The surface this minibinder covers is mostly helical and rich in methionine, with a short loop beside its greasy patch and a cluster of lysines and arginines nearby. It belongs to a DUF4890 domain-containing protein from Flavobacteriaceae.

Target sequence: MKTNYVALALFLILIQSVNAQKTDAEEMAAYQTKTMTAELNLSEEQKPKVAAINTKYAEESANLINADGSMFGKMGDMKAINKRKNAELEKVLNERQMEKYEDDLAPKMRKHMRKHMMG

Starting binder, 76 residues in three helices: SDDEEKELEAAIQKILALLQIFMNIKENGDGDDAEKAAEAIKKTIMSYADQIAEKFPKNKIAKAFLKFVLKVLIYA

All structures and binding effects here are computed, not measured, and may be mistaken.

At the outset, the binder's second helix lies against target S70, M71, F72 and M75. Its third helix reaches across target I65 and several methionines, while its first touches target V6, L10 and R114. Each round makes a few changes to the template, meaning the best design so far.

Q: What do E27L and K71R do to the starting binder?

A: They are predicted to weaken binding, so the template stays. Binder R71 keeps the lysine's contacts, including a salt bridge to target D24, but leucine at binder position 27 cannot replace the glutamate's salt bridge to target R114. That missing charge pair is a plausible cause.

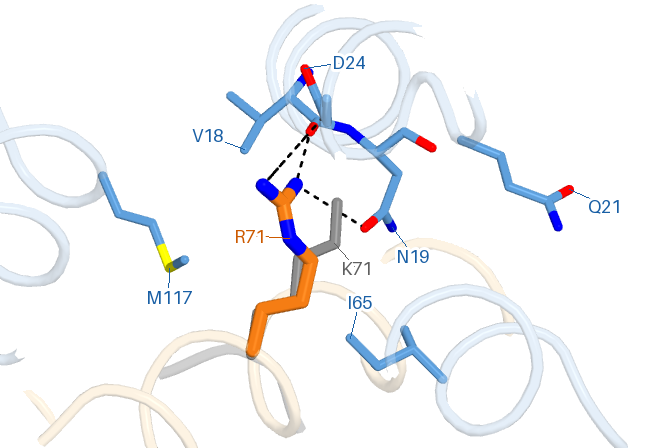
K71R near target D24, I65 and M117, with the old side chain gray, the new one orange and target residues blue. The close-ups each come from a single predicted structure, whose polar contacts are dashed; the text counts only contacts that most of the models share.

Q: How do I61L and I74E, both on the third helix, fare?

A: Predicted binding weakens sharply, and neither is kept. Binder I74 rests against target I65 and M78, whereas glutamate keeps only the methionine contact and probably pays for bringing a charge into greasy surroundings. Binder position 61 also loses its hold on target L10.

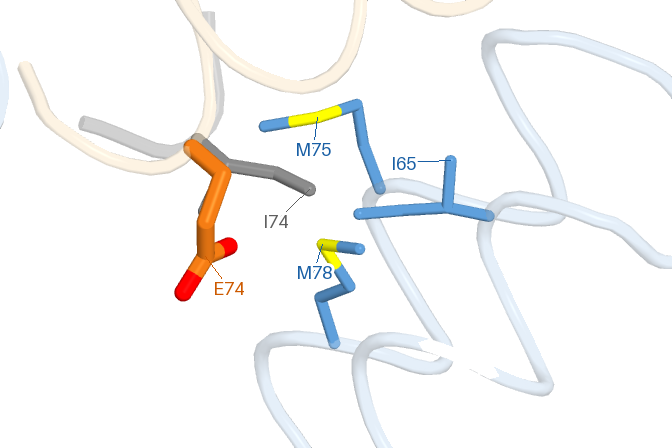
I74E beside target I65, M75 and M78.

Q: What about K67R with A76V?

A: This pair is predicted to weaken binding and is dropped. Binder K67 hydrogen-bonds to target N66, and the backbone of binder A76 to target R114. Their replacements lie against those partners without the bonds, suggesting that simple contact is a poor substitute here.

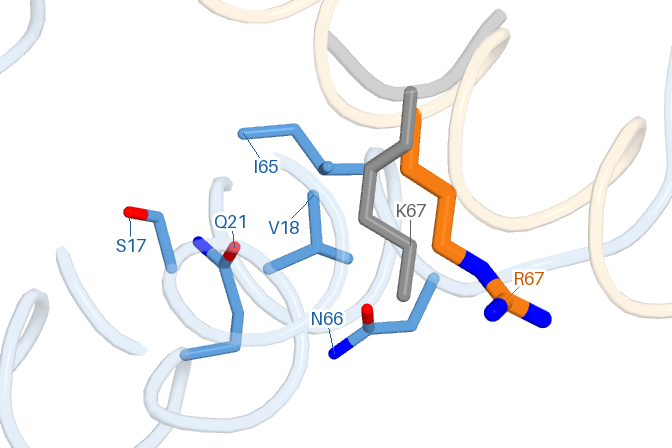
K67R with target Q21, I65 and N66.

Q: What happens with A49P and Y75F?

A: Binding is predicted to weaken greatly, so both are discarded. Binder A49 normally touches target M71, and binder Y75 sits among target M28, M113, R114 and M117. The variant cannot be placed reliably, leaving its contacts unknown, though proline may well distort the second helix.

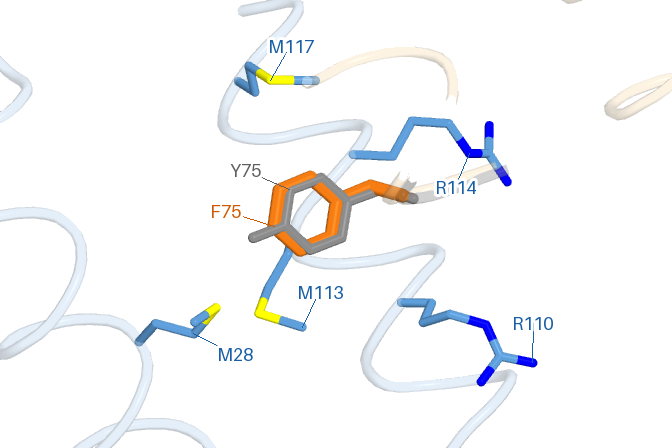
Y75F among target M28, M113, R114 and M117.

Q: How does the template respond to D50V and F65Y?

A: Its predicted binding becomes much weaker, and the changes are set aside. No dependable arrangement of the complex emerges. Binder F65 has no stable contact to lose, but binder D50 hydrogen-bonds to the backbone of target M71, which a valine side chain cannot do.

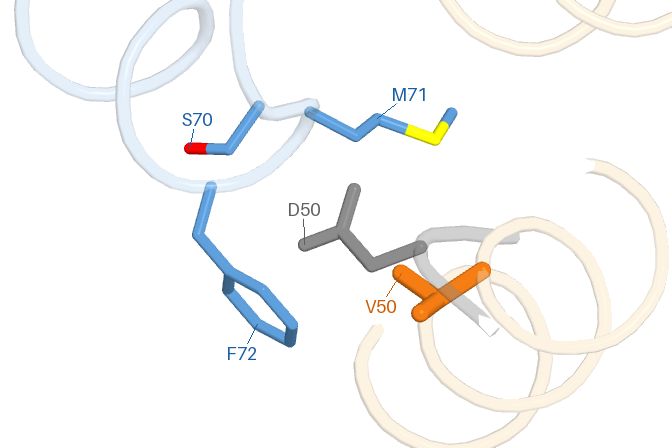
D50V next to target S70, M71 and F72.

Q: What comes of combining L16A, V69Y and Y75N?

A: The trio is predicted to weaken binding severely and goes no further. Binder N75 still holds target R114 but loses the ring's contacts with target M28, M113 and M117, while binder position 69 leaves target M71. Lost methionine packing likely outweighs the new contact between binder A16 and target Y5.

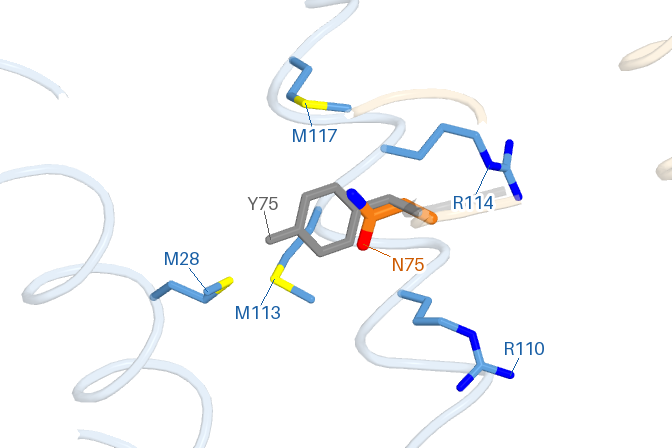
Y75N with target M28, M113, R114 and M117.

Q: Where do K43F and F65E lead?

A: Predicted binding is essentially unchanged, and the template stands. Binder F43 settles against target F72 and binder E65 against target I13, while binder V69 loses target M71. Added contacts need not amount to a gain.

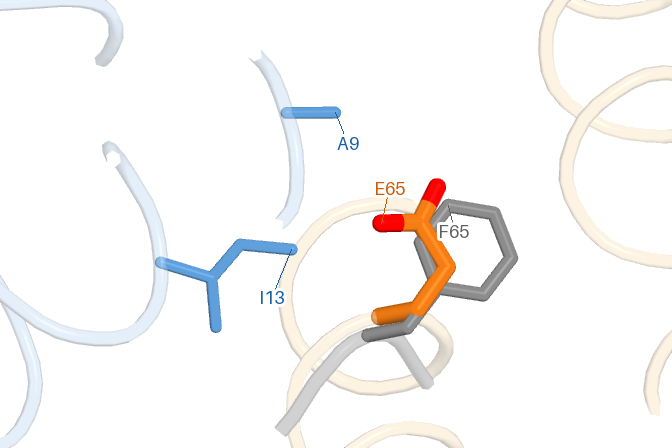
F65E near target A9 and I13.

Q: What is the effect of K67F, L70N and Y75W?

A: They are predicted to weaken binding heavily, and none is retained. In the template, binder L70 nestles among target I65, M71, K74 and M75, an unpromising place for polar asparagine. K67F also removes the group that bonds to target N66. Without a trustworthy structure for the variant, these remain suspicions.

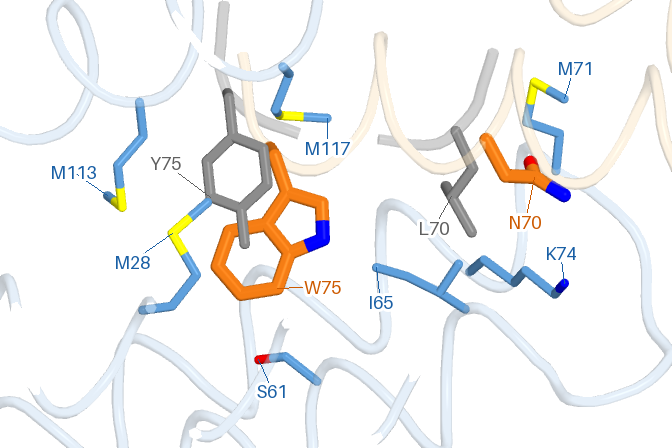
Y75W and L70N amid target M28, I65, M71 and M113.

Q: How do E9D and A64G play out?

A: Weaker binding is predicted, so the template holds. Binder E9 only grazes target V6, and aspartate makes no lasting contact. Glycine removes the methyl group that binder A64 rests on target L14, and its flexibility may also loosen the third helix.

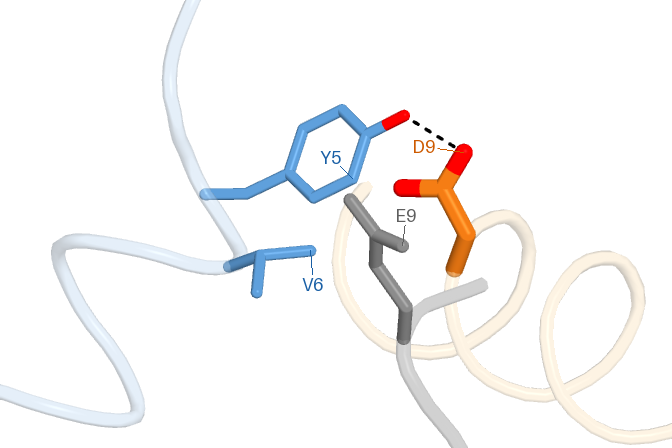
E9D beside target Y5 and V6.

Q: What follows from M23L and V72T?

A: The pair is predicted to strengthen binding, and both changes enter the template. Binder L23 lies against target R114 much as methionine does. Binder T72 gives up valine's packing with target M117 and M118, and binder Y75 loses its backbone hydrogen bond to target R114. These contacts do not explain the gain.

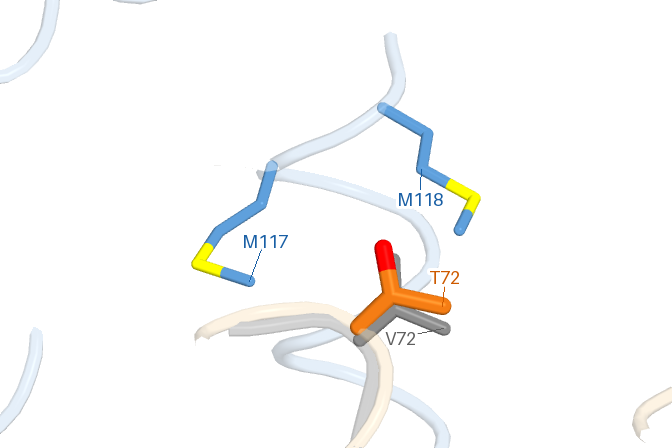
V72T near target M117 and M118.

Q: What do D50N and K71S do to this template?

A: They are predicted to weaken binding markedly and are left behind. Binder N50 still bonds to the backbone of target M71, but lacks the negative charge and the contact with target S70. Short binder S71 loses both the salt bridge to target D24 and the packing with target I65. Either change could be responsible.

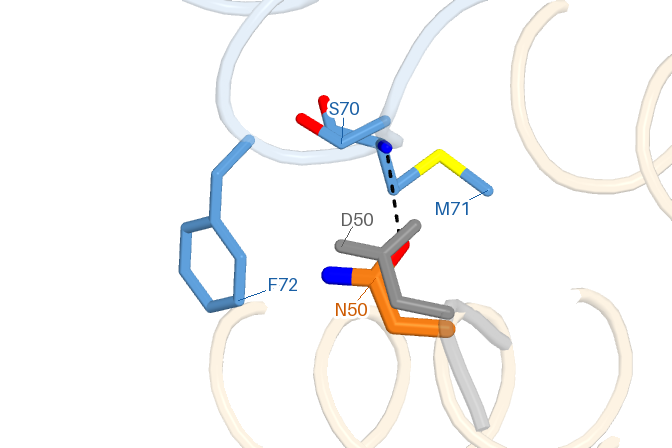
D50N alongside target S70, M71 and F72.

Q: How about A49K, F65M and K67F?

A: Predicted binding falls steeply, and the template is unchanged. The variant has no convincing placement on the target. Lysine may be too long and charged for the spot where binder A49 meets target M71, and binder F67 cannot supply a side-chain hydrogen bond to target N66.

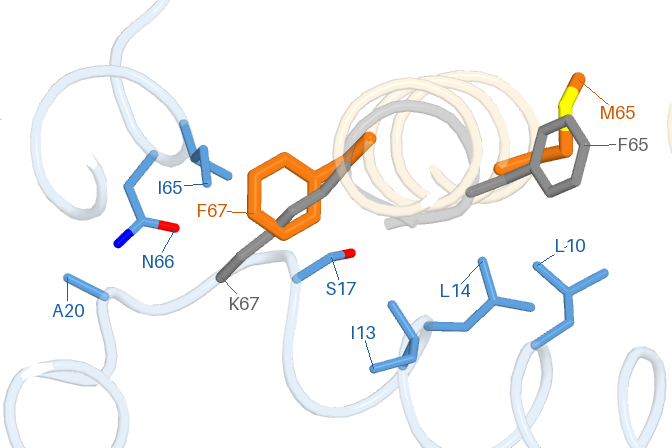
K67F and F65M with target I13, L14, I65 and N66.

Q: What results from M46Y and A64V?

A: These changes are predicted to weaken binding substantially, so neither stays. Binder Y46 touches target M71, F72 and M75, just as methionine does, and binder V64 picks up target Q16. However, the whole binder shifts, which suggests that the extra bulk does not fit the original arrangement.

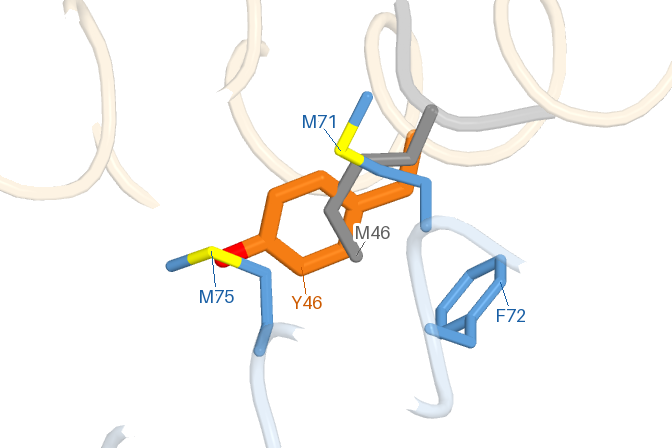
M46Y against target M71, F72 and M75.

Q: How do L73F, Y75W and A76F at the binder's tail fare?

A: Much weaker binding is predicted, and all three are dropped. Binder F73 keeps target M75, binder W75 trades target R114 for R110 and M117, and binder F76 meets target R114 as binder L23 loses it. Contacts remain plentiful and offer no clear explanation, although crowding by the larger rings is possible.

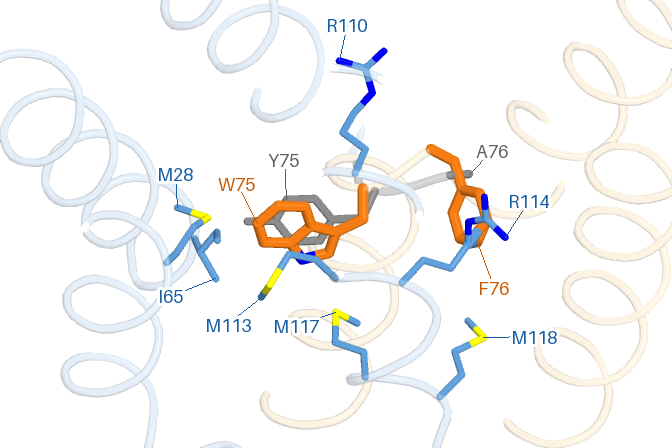
Y75W and A76F among target M28, R110, M113, R114 and M117.

Q: What if D50V is paired with F65Q?

A: Binding is predicted to weaken greatly, leaving the template as it is. Binder position 65 only brushes the target before and after. Binder V50 touches target F72 but loses target S70 and the hydrogen bond to target M71, again pointing to a need for aspartate.

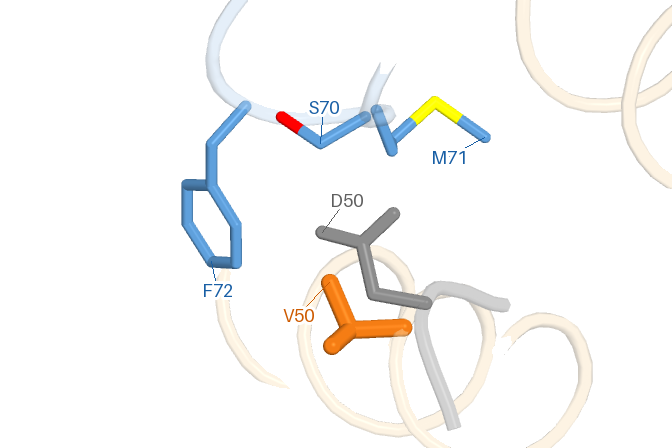
D50V with target S70, M71 and F72.

Q: What do L66I and I74K bring?

A: They are predicted to weaken binding sharply and are not adopted. Binder position 66 stays at the fringe of target M71. Binder K74 gains a hydrogen bond to target S61 but loses target I65. Both charges have now fared poorly at this position, consistent with a preference for a hydrophobic side chain.

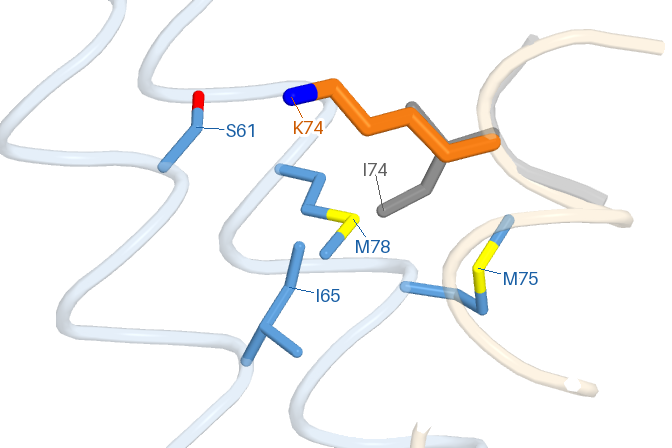
I74K near target S61, I65 and M78.

Q: What happens with D2E, A53Y and F68Y?

A: Together they are predicted to strengthen binding, and all three join the template. Where binder A53 has no stable contact, tyrosine lies along target loop residues D68, G69 and S70, hydrogen-bonding to target D68 and the backbone of target G69. Binder position 68 moves from target I13 to L14 and M118, while binder position 2 stays out of the interface.

The grip on the loop is an attractive explanation, though it is not tested alone. Binder K71 loses its salt bridge to target D24 here, so that pairing appears dispensable.

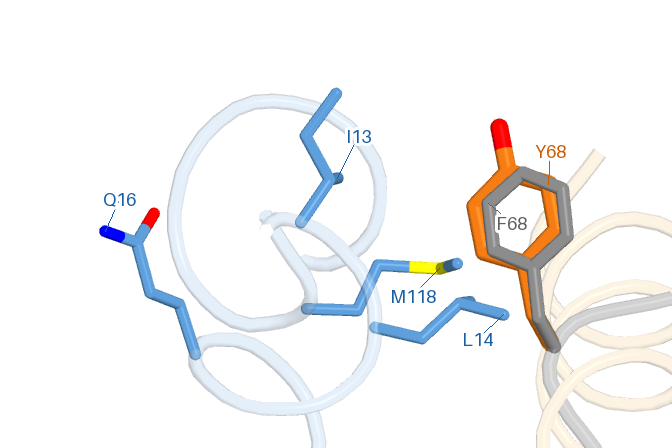
F68Y beside target I13, L14 and M118.

Q: How does this template respond to M46Q, D50E and Y53K?

A: Predicted binding weakens a great deal, and the changes are discarded. Polar binder Q46 loses target M75. Binder E50 keeps the hydrogen bond to the backbone of target M71 but not the template's bond to target F72. Binder K53 retains only the bond to target G69, without the ring's packing. All three losses may contribute.

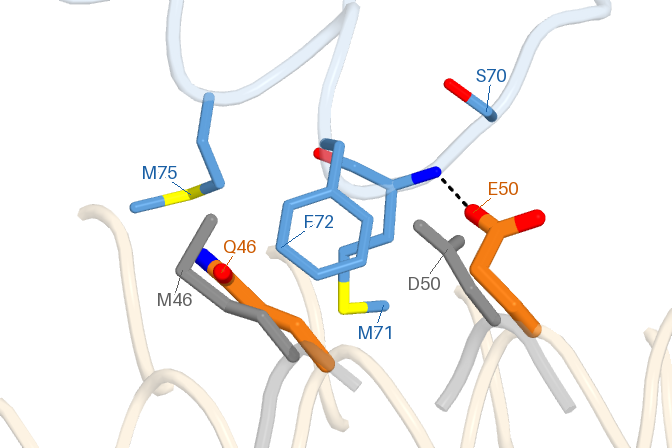
D50E and M46Q with target S70, M71, F72 and M75.

The best design overall carries D2E, M23L, A53Y, F68Y and V72T. It is predicted to bind far more strongly than the starting binder, with a confidently modelled interface.

Final sequence: SEDEEKELEAAIQKILALLQIFLNIKENGDGDDAEKAAEAIKKTIMSYADQIYEKFPKNKIAKAFLKYVLKTLIYA

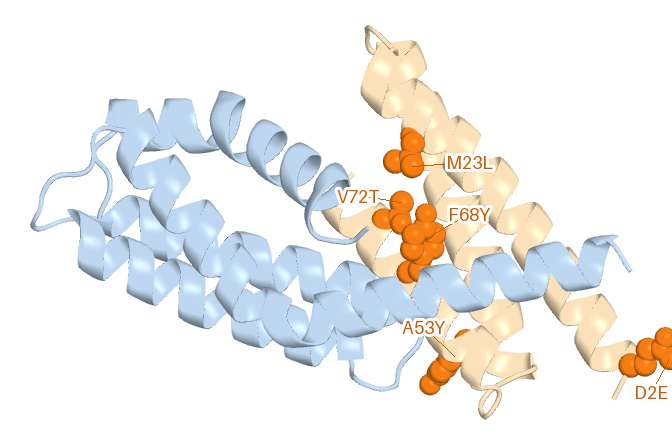
The final complex, with the target pale blue, the binder pale orange and side chains that differ from the start as orange spheres.

Since the changes always come in groups, lessons about single positions are inferences. The predictions favor a hydrophobic center, with binder M46, A49, V69, L70, L73 and I74 covering the patch formed by target I65, M71, F72, M75 and M78. Alongside it, they favor tyrosine at binder position 75, against target M28, M113, R114 and M118, and at binder position 68, against target L14 and M118.

Around that center, they favor well-matched polar partners: binder D50 for the backbone of target M71 and F72, binder Y53 for the neighboring target loop, binder K67 for target N66, and binder E27 for target K111, R114 and K115. On the binder, they argue against replacing D50, putting charged or polar residues at 46, 70 or 74, putting proline or lysine at 49, and loading the already packed positions with larger rings.